Q: The target is the gamma-butyrobetaine hydroxylase-like N-terminal domain-containing protein from Chloroflexota.

Target sequence: MNIPEEIKLLPDGIHILWNDGVWCSYEYRTVRFQCGCAHCVNEMTGVRVISLSEISSDIQAIDYMYIGKYAVQFLWTDLHTTGIYPFETLRKLCETQNQ

Starting nanobody, numbered sequentially: QVQLVESGGGLVQAGDSLRLSCAASGRTSSSYNMGWFRQALGKEREFVAVIFSRSGYTYYTDSVKGRFTISRDNAKNTVYLQMNSLKPEDTAVYYCARGEFRLSDDFGSPDYYDYWGQGTQVTVSS

Backbone model:
């Protein structure tokens, strides 16, 4: 099970060192767009109701909090706080983005 | 235990600048926000500024935007409030505050801060 050893909030994005030694870098806007809370995704249909264009190009994460041993939650500069990001989801996002 | 000590207050004229310092002693923090509040005579303590330790993001009350700057020197365990273009309405006791991060946008409330300094008086004459 991959868990973060370190999460850094840098000017260029979120940087996570995973417990298997892998570093992942995430653009803030990409992670913000992936929010699965009721404001961003219709709970009944599962359809995303927010578009990428509605998220500021200079969006950043202000801080974060671990949720148990399996997720992280961010406070964003648009004051959005309700998104929970399972570690598995963040790791898969990194692997999808891997260049 | 954490102790916070403010310094740098004083009597100045309108238009002057002052820099307040808040030295923290005790254990080093990992995930705390540091803020400045102020309380004018006969008024409630009000939010001035906050800096978040992990991101360095800063937020200000509207009346001080563009004039005040909060900053942090992690090596010195010190937070600063640079106050430029001071006005008589900036006259207050200024308090440094430290609180653990909470996942809410309510960081402007005094109730969310765990540690407070004793305050430093800033008086701006016209």
């Amino acid at each position: 099970m991959n868990i973060p050893e370190e999460i850094k909030l840098l000017p260029d994005g979120i940087h996570i060192l995973w417990n298997d030694g892998v570093w992942c870098s995430y653009e803030y806007r990409t992670v913000r767009f992936q929010c699965g809370c009721a404001h961003c995704v219709n709970e009944m249909t599962g359809v995303r109701v927010i578009s990428l264009s509605e998220i500021s190009s200079d969006i950043q994460a202000i801080d974060y909090m671990y949720i148990g041993k399996y997720a992280v939650q961010f406070l964003w500069t648009d004051l959005h706080t309700t998104g929970i990001y399972p570690f598995e989801t963040l790791r898969k996002l990194c692997e999808t983005q891997n260049q | 235990q954490v102790q916070l000590v403010e310094s740098g207050g004083g009597l100045v004229q309108a238009g002057d600048s002052l820099r307040l310092s808040c030295a923290a002693s005790g254990r080093t923090s990992s995930s705390y926000n540091m803020g400045w509040f102020r309380q004018a005579l006969g008024k409630e303590r009000e939010f001035v500024a906050v800096i978040f330790s992990r991101s360095g993001y800063t937020y200000y009350t509207d009346s001080v935007k563009g004039r005040f700057t909060i900053s942090r020197d992690n090596a010195k365990n010190t937070v600063y409030l640079q106050m430029n273009s001071l006005k008589p309405e900036d006259t207050a006791v200024y308090y440094c505050a430290r609180g653990e991060f909470r996942l809410s946008d309510d960081f402007g409330s005094p109730d969310y801060y765990d540690y407070w300094g004793q305050g430093t008086q800033v008086t701006v004459s016209s």

A: All structures and binding outcomes here come from prediction, not measurement.

Q: Is the interaction likely to be reinforced by the nanobody mutations p.Asp105Val and p.Tyr112Phe?

A: Yes, likely reinforced, and this mutant becomes the parent sequence. In CDR3, Val105 rests against target Leu79 as aspartate did, plausibly suiting that hydrophobic neighbour better than a charge. Position 112 has no lasting contact either way. Binder Leu103 also gains packing against target Asp63 and Tyr64, while binder Arg54 loses its packing on Asp63. Neither mutation earns sole credit.

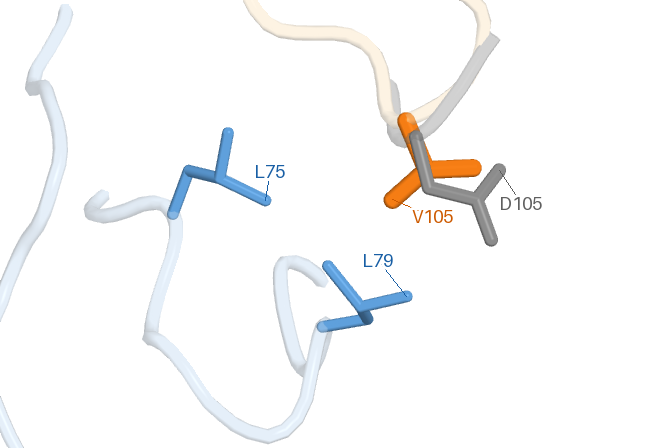
p.Asp105Val beside target Leu75 and Leu79, with the old side chain gray, the new one orange and target residues blue. The close-ups each come from a single predicted structure, whose polar contacts are dashed; the text follows the consensus of the predictions, so the two can differ.

Q: Is the p.Ser55Gln, p.Phe101Tyr mutant predicted to improve on the parent sequence?

A: No, a large step backward, with no reliable placement on the target. In the parent sequence, which stays, CDR2 Ser55 hydrogen-bonds to the target's Ile62 backbone and touches Leu9, while CDR3 Phe101 lies against target Asp63, Tyr64 and Met65. A longer glutamine or an added ring hydroxyl may not fit.

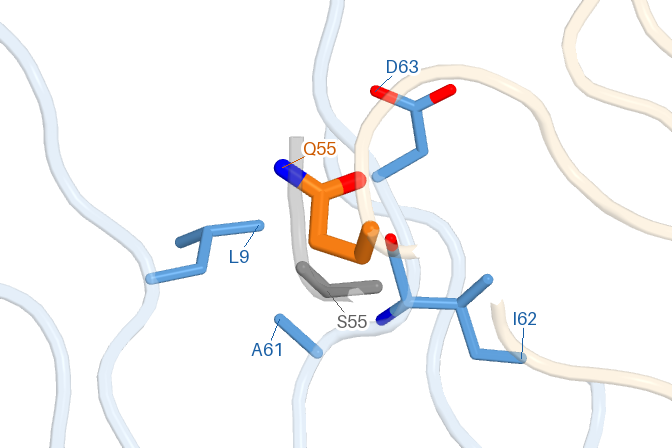
p.Ser55Gln with target Leu9, Ala61, Ile62 and Asp63.

Q: Are p.Tyr57His and p.Phe107Val bad news for binding?

A: Yes, predicted binding suffers badly, so both are dropped. CDR2 Tyr57 normally covers target Ile62 and Thr77, and CDR3 Phe107 meets target Leu79. Smaller side chains may cover these surfaces poorly, but the mutant's position is too uncertain to tell.

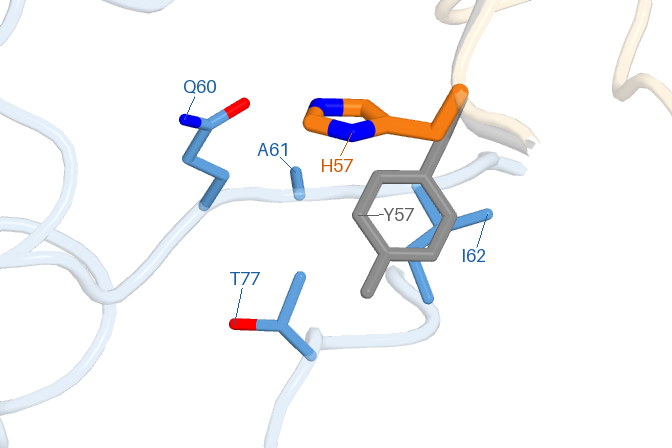
p.Tyr57His overlaid on the parent pose, near target Ile62 and Thr77.

Q: Are p.Phe52Tyr and p.Arg54Ser likely to reinforce the interaction?

A: No, they likely undermine it, and neither CDR2 mutation is kept. Tyr52 preserves phenylalanine's contacts with target Ile62, Asp63 and Leu75. Ser54 hydrogen-bonds to Asp63 but gives up arginine's salt bridge there and its bond to the target's Tyr64 backbone. Binder Arg102 takes over both, apparently without fully compensating.

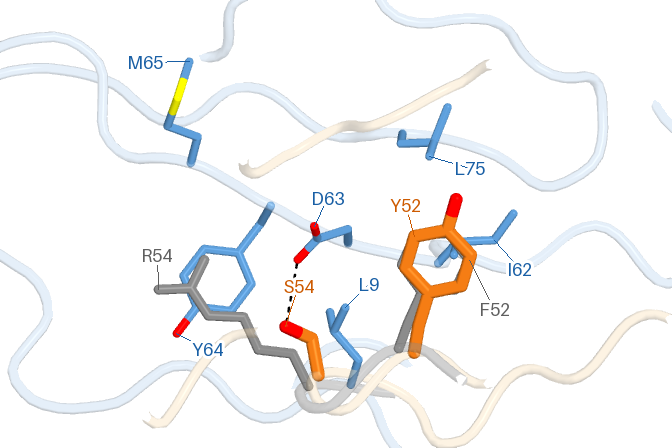
p.Arg54Ser and p.Phe52Tyr with target Ile62, Asp63, Tyr64 and Leu75.

Q: Is p.Phe52Tyr with p.Ser55Pro a predicted improvement?

A: No, a big step backward, leaving no dependable model of the complex. Proline lacks serine's hydroxyl for bonding to the target's Ile62 backbone and could distort CDR2. Since the previous mutant docks with Tyr52, position 55 is the likelier cause.

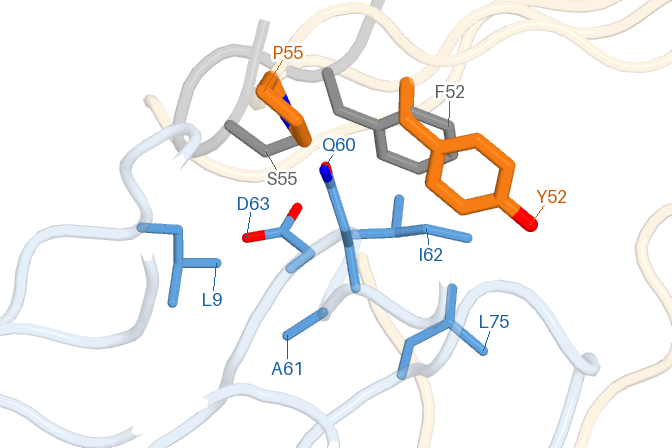
p.Phe52Tyr and p.Ser55Pro with target Leu9, Ile62, Asp63 and Leu75.

Q: Is it bad news to combine p.Asn33Thr and p.Phe107Leu?

A: Yes, modelled binding suffers greatly, and no clear docking emerges. In the parent sequence, CDR1 Asn33 only grazes target Asp63, while Phe107 leans on target Leu79. Leucine is still hydrophobic, so the ring's size or shape may matter, though threonine could share the blame.

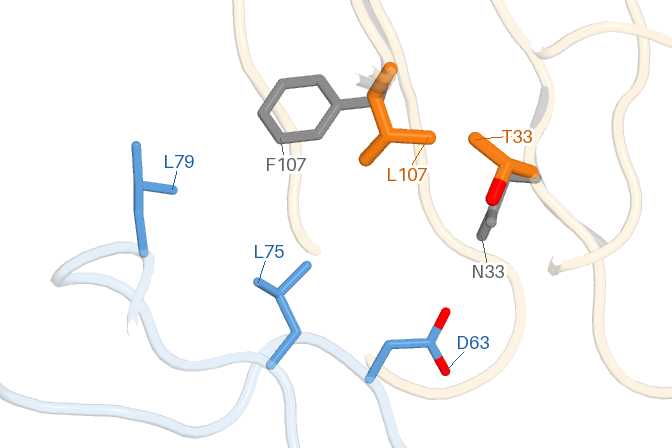
p.Phe107Leu and p.Asn33Thr overlaid on the parent pose, with target Asp63, Leu75 and Leu79.

Q: Is the interaction likely to be strengthened by p.Phe52Leu and p.Ser55Ile?

A: No, likely much weakened, with no trustworthy bound arrangement. Leucine removes the ring that meets target Ile62, Asp63 and Leu75. Isoleucine puts a branched hydrocarbon where serine bonds to the target backbone. Hydrophobicity alone seems insufficient here.

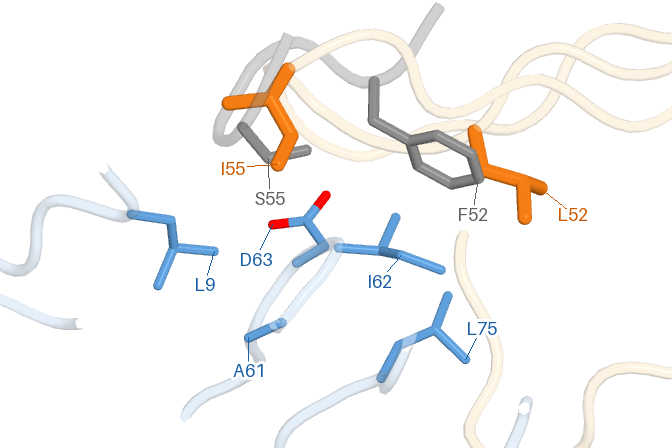
p.Ser55Ile and p.Phe52Leu with target Leu9, Ile62, Asp63 and Leu75.

Q: Are p.Phe52Lys and p.Phe101Met predicted to improve on the parent sequence?

A: No, they are a major setback, and the mutant cannot be placed reliably. Two rings beside target Asp63 become flexible chains. Lysine could in principle pair with that aspartate, but its charge may sit poorly against target Ile62 and Leu75.

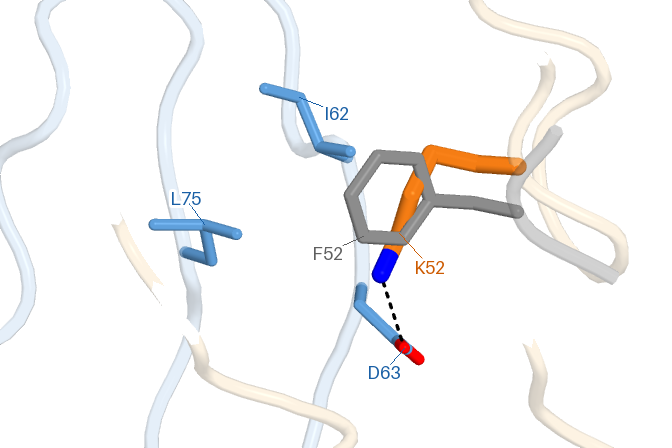
p.Phe52Lys with target Ile62, Asp63 and Leu75.

Q: Does p.Phe52Tyr with p.Ser55Ala spell bad news?

A: Yes, predicted binding falls sharply, with no convincing complex. Alanine is essentially serine without its hydroxyl, so crowding at 55 is unlikely. That points to the hydrogen bond with the target's Ile62 backbone, although Tyr52 may contribute.

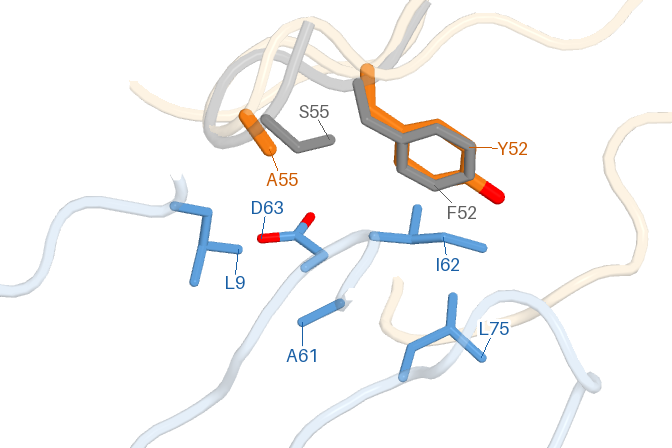
p.Ser55Ala and p.Phe52Tyr with target Leu9, Ile62, Asp63 and Leu75.

Q: Is the interaction likely to be reinforced by p.Tyr32Asp and p.Leu103Pro?

A: Yes, likely reinforced, and both join the parent sequence. CDR1 position 32 has no persistent contact before or after. In CDR3, Pro103 keeps target Met65 and Gln73 but gives up leucine's contacts with Asp63, Tyr64, Phe74 and Leu75. Meanwhile, binder Asn33 gains a hydrogen bond to target Asp63, binder Arg54 adds one to Tyr64, and binder Phe101 reaches Phe74. Proline may stiffen the loop and seat its neighbours better, but its effect is not isolated.

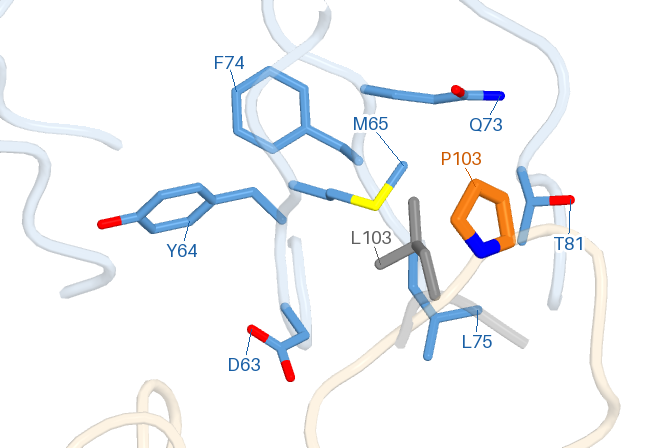
p.Leu103Pro with target Met65, Gln73, Phe74 and Leu75.

Q: Is the p.Phe52Tyr, p.Ser55Glu mutant expected to be an improvement?

A: No, a long step backward, with its docking unresolved. Glutamate is longer than serine and, when charged, cannot donate a side-chain hydrogen bond to the target's Ile62 backbone. Losing that bond would fit the other Ser55 mutants too.

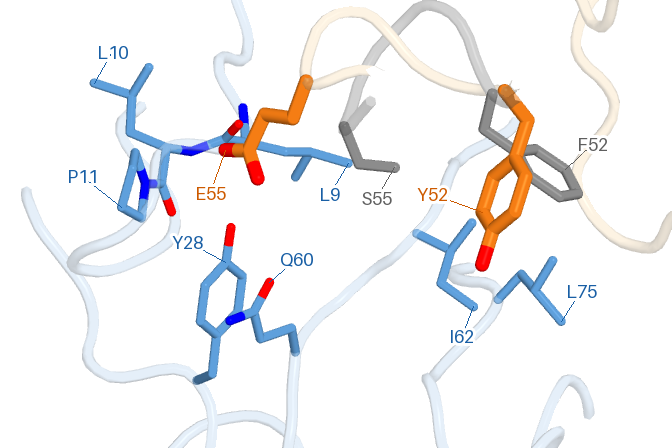
p.Phe52Tyr and p.Ser55Glu overlaid on the parent pose, with target Leu9, Ile62 and Leu75.

Q: Are p.Ser55Tyr and p.Phe101Tyr bad news for binding?

A: Yes, computed binding suffers heavily, and no credible pose appears. Binder Phe101 now spans target Asp63, Tyr64, Met65, Phe74, Leu75 and Thr81, where a hydroxyl might be hard to bury. However, both Tyr101 mutants also replace Ser55, which could explain their losses by itself.

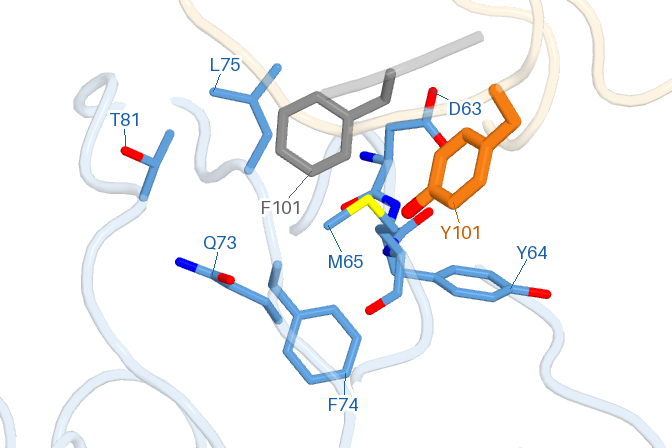
p.Phe101Tyr overlaid on the parent pose, with target Asp63, Tyr64, Met65 and Leu75.

Q: Are p.Asp106Ser and p.Gly108Met likely to reinforce the interaction?

A: Yes, they likely do, and both enter the parent sequence. Neither CDR3 position touches the target consistently, before or after, so the contacts do not explain the gain.

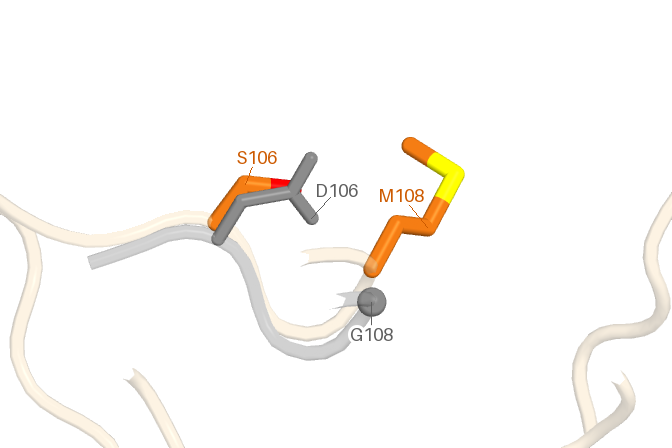
p.Asp106Ser and p.Gly108Met, with no target residue close enough to draw.

Q: Is p.Phe101Leu with p.Arg102Glu predicted to improve on that?

A: No, a large step backward. Leu101 retains target Asp63, Tyr64, Met65 and Leu75 but loses Phe74 and Thr81. Next door in CDR3, Arg102 merely brushes target Met65, and Glu102 has no stable contact. Reduced packing or the charge reversal near an acidic target residue could be responsible.

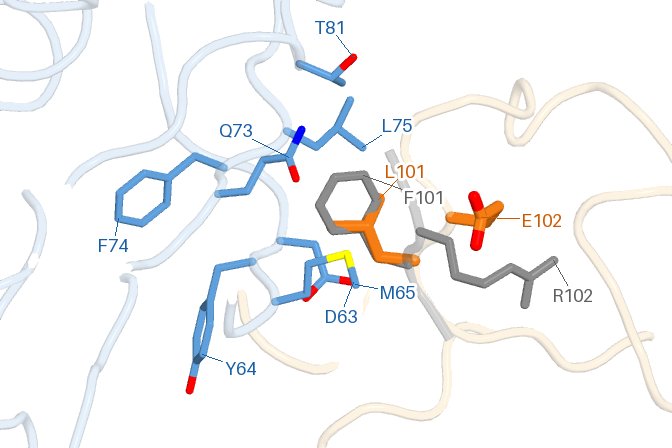
p.Phe101Leu and p.Arg102Glu with target Asp63, Met65, Phe74 and Thr81.

Q: Is pairing p.Phe52Trp with p.Pro103Tyr bad news?

A: Yes, predicted binding drops steeply, and the nanobody has no well-defined placement. Tryptophan may crowd Phe52's site against target Ile62, Asp63 and Leu75. Tyrosine adds bulk and removes proline's constraint beside target Met65 and Gln73.

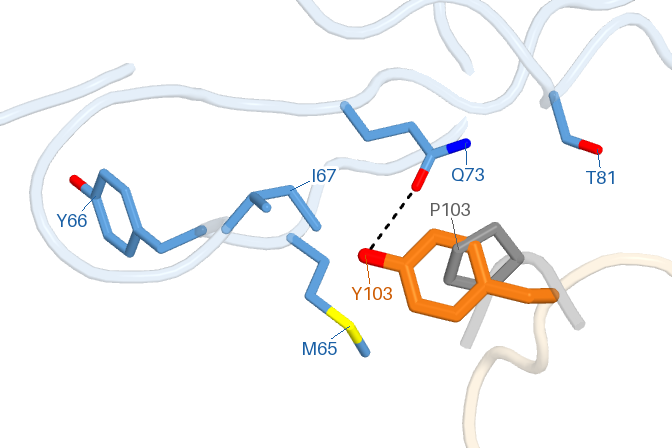
p.Pro103Tyr with target Met65, Gln73 and Thr81.

Q: Is the interaction likely to be strengthened by p.Asn33Tyr and p.Arg54Gln?

A: No, likely severely undermined, with no reliable complex. Both original residues bond to target Asp63. Neutral glutamine cannot reproduce arginine's salt bridge, and tyrosine may be too large to take over asparagine's hydrogen bond.

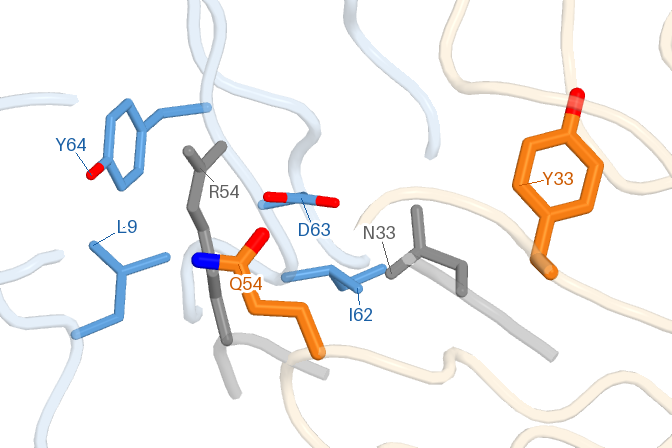
p.Arg54Gln and p.Asn33Tyr with target Ile62, Asp63 and Tyr64.

Q: Is the p.Pro103Trp, p.Met108Leu mutant a predicted improvement?

A: No, a big step backward. Trp103 meets target Met65 and Gln73 just as proline does, and position 108 still has no sustained contact. The contacts leave this loss unexplained, though altered loop shape is possible.

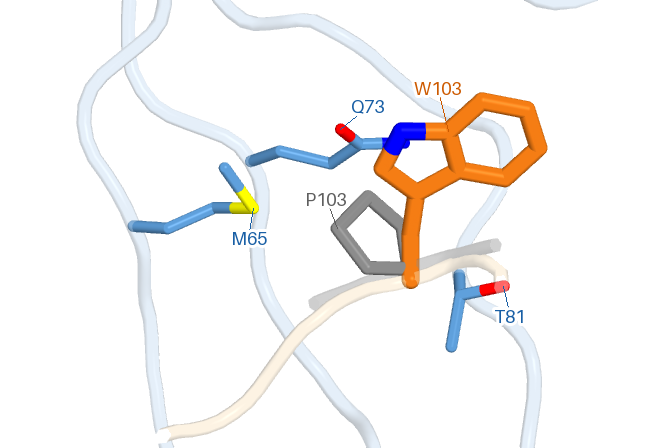
p.Pro103Trp with target Met65, Gln73 and Thr81.

Q: Which design comes out best?

A: The one carrying p.Tyr32Asp, p.Leu103Pro, p.Asp105Val, p.Asp106Ser, p.Gly108Met and p.Tyr112Phe. It is predicted to be far better than the start, with moderate confidence in its interface.

Its sequence: QVQLVESGGGLVQAGDSLRLSCAASGRTSSSDNMGWFRQALGKEREFVAVIFSRSGYTYYTDSVKGRFTISRDNAKNTVYLQMNSLKPEDTAVYYCARGEFRPSVSFMSPDFYDYWGQGTQVTVSS

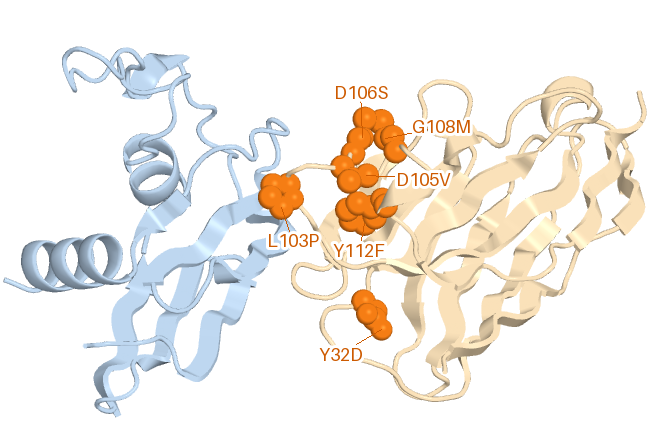
The final complex, with the target pale blue, the binder pale orange and side chains that differ from the start as orange spheres.

Q: What does this target want from a binder?

A: The predictions favor hydrophobic packing around a polar anchor on the target's strands. Binder Arg54 supplies a positive charge for target Asp63 and hydrogen bonds to Tyr64, binder Asn33 also bonds to Asp63, and the small, polar Ser55 bonds to the target's Ile62 backbone.

Around these, they favor aromatic binder residues: Phe52 and Tyr57 over target Ile62, Phe101 across target Met65, Phe74 and Leu75, and Phe107 against target Leu75 and the loop residue Leu79. Compact Pro103 and hydrophobic Val105 accompany predicted gains in CDR3.

They disfavor replacing Ser55, removing Arg54's charge, changing the rings at 52, 57, 101 or 107, and putting a large aromatic at 103. Because every mutant pairs two mutations, each single-position preference remains an inference.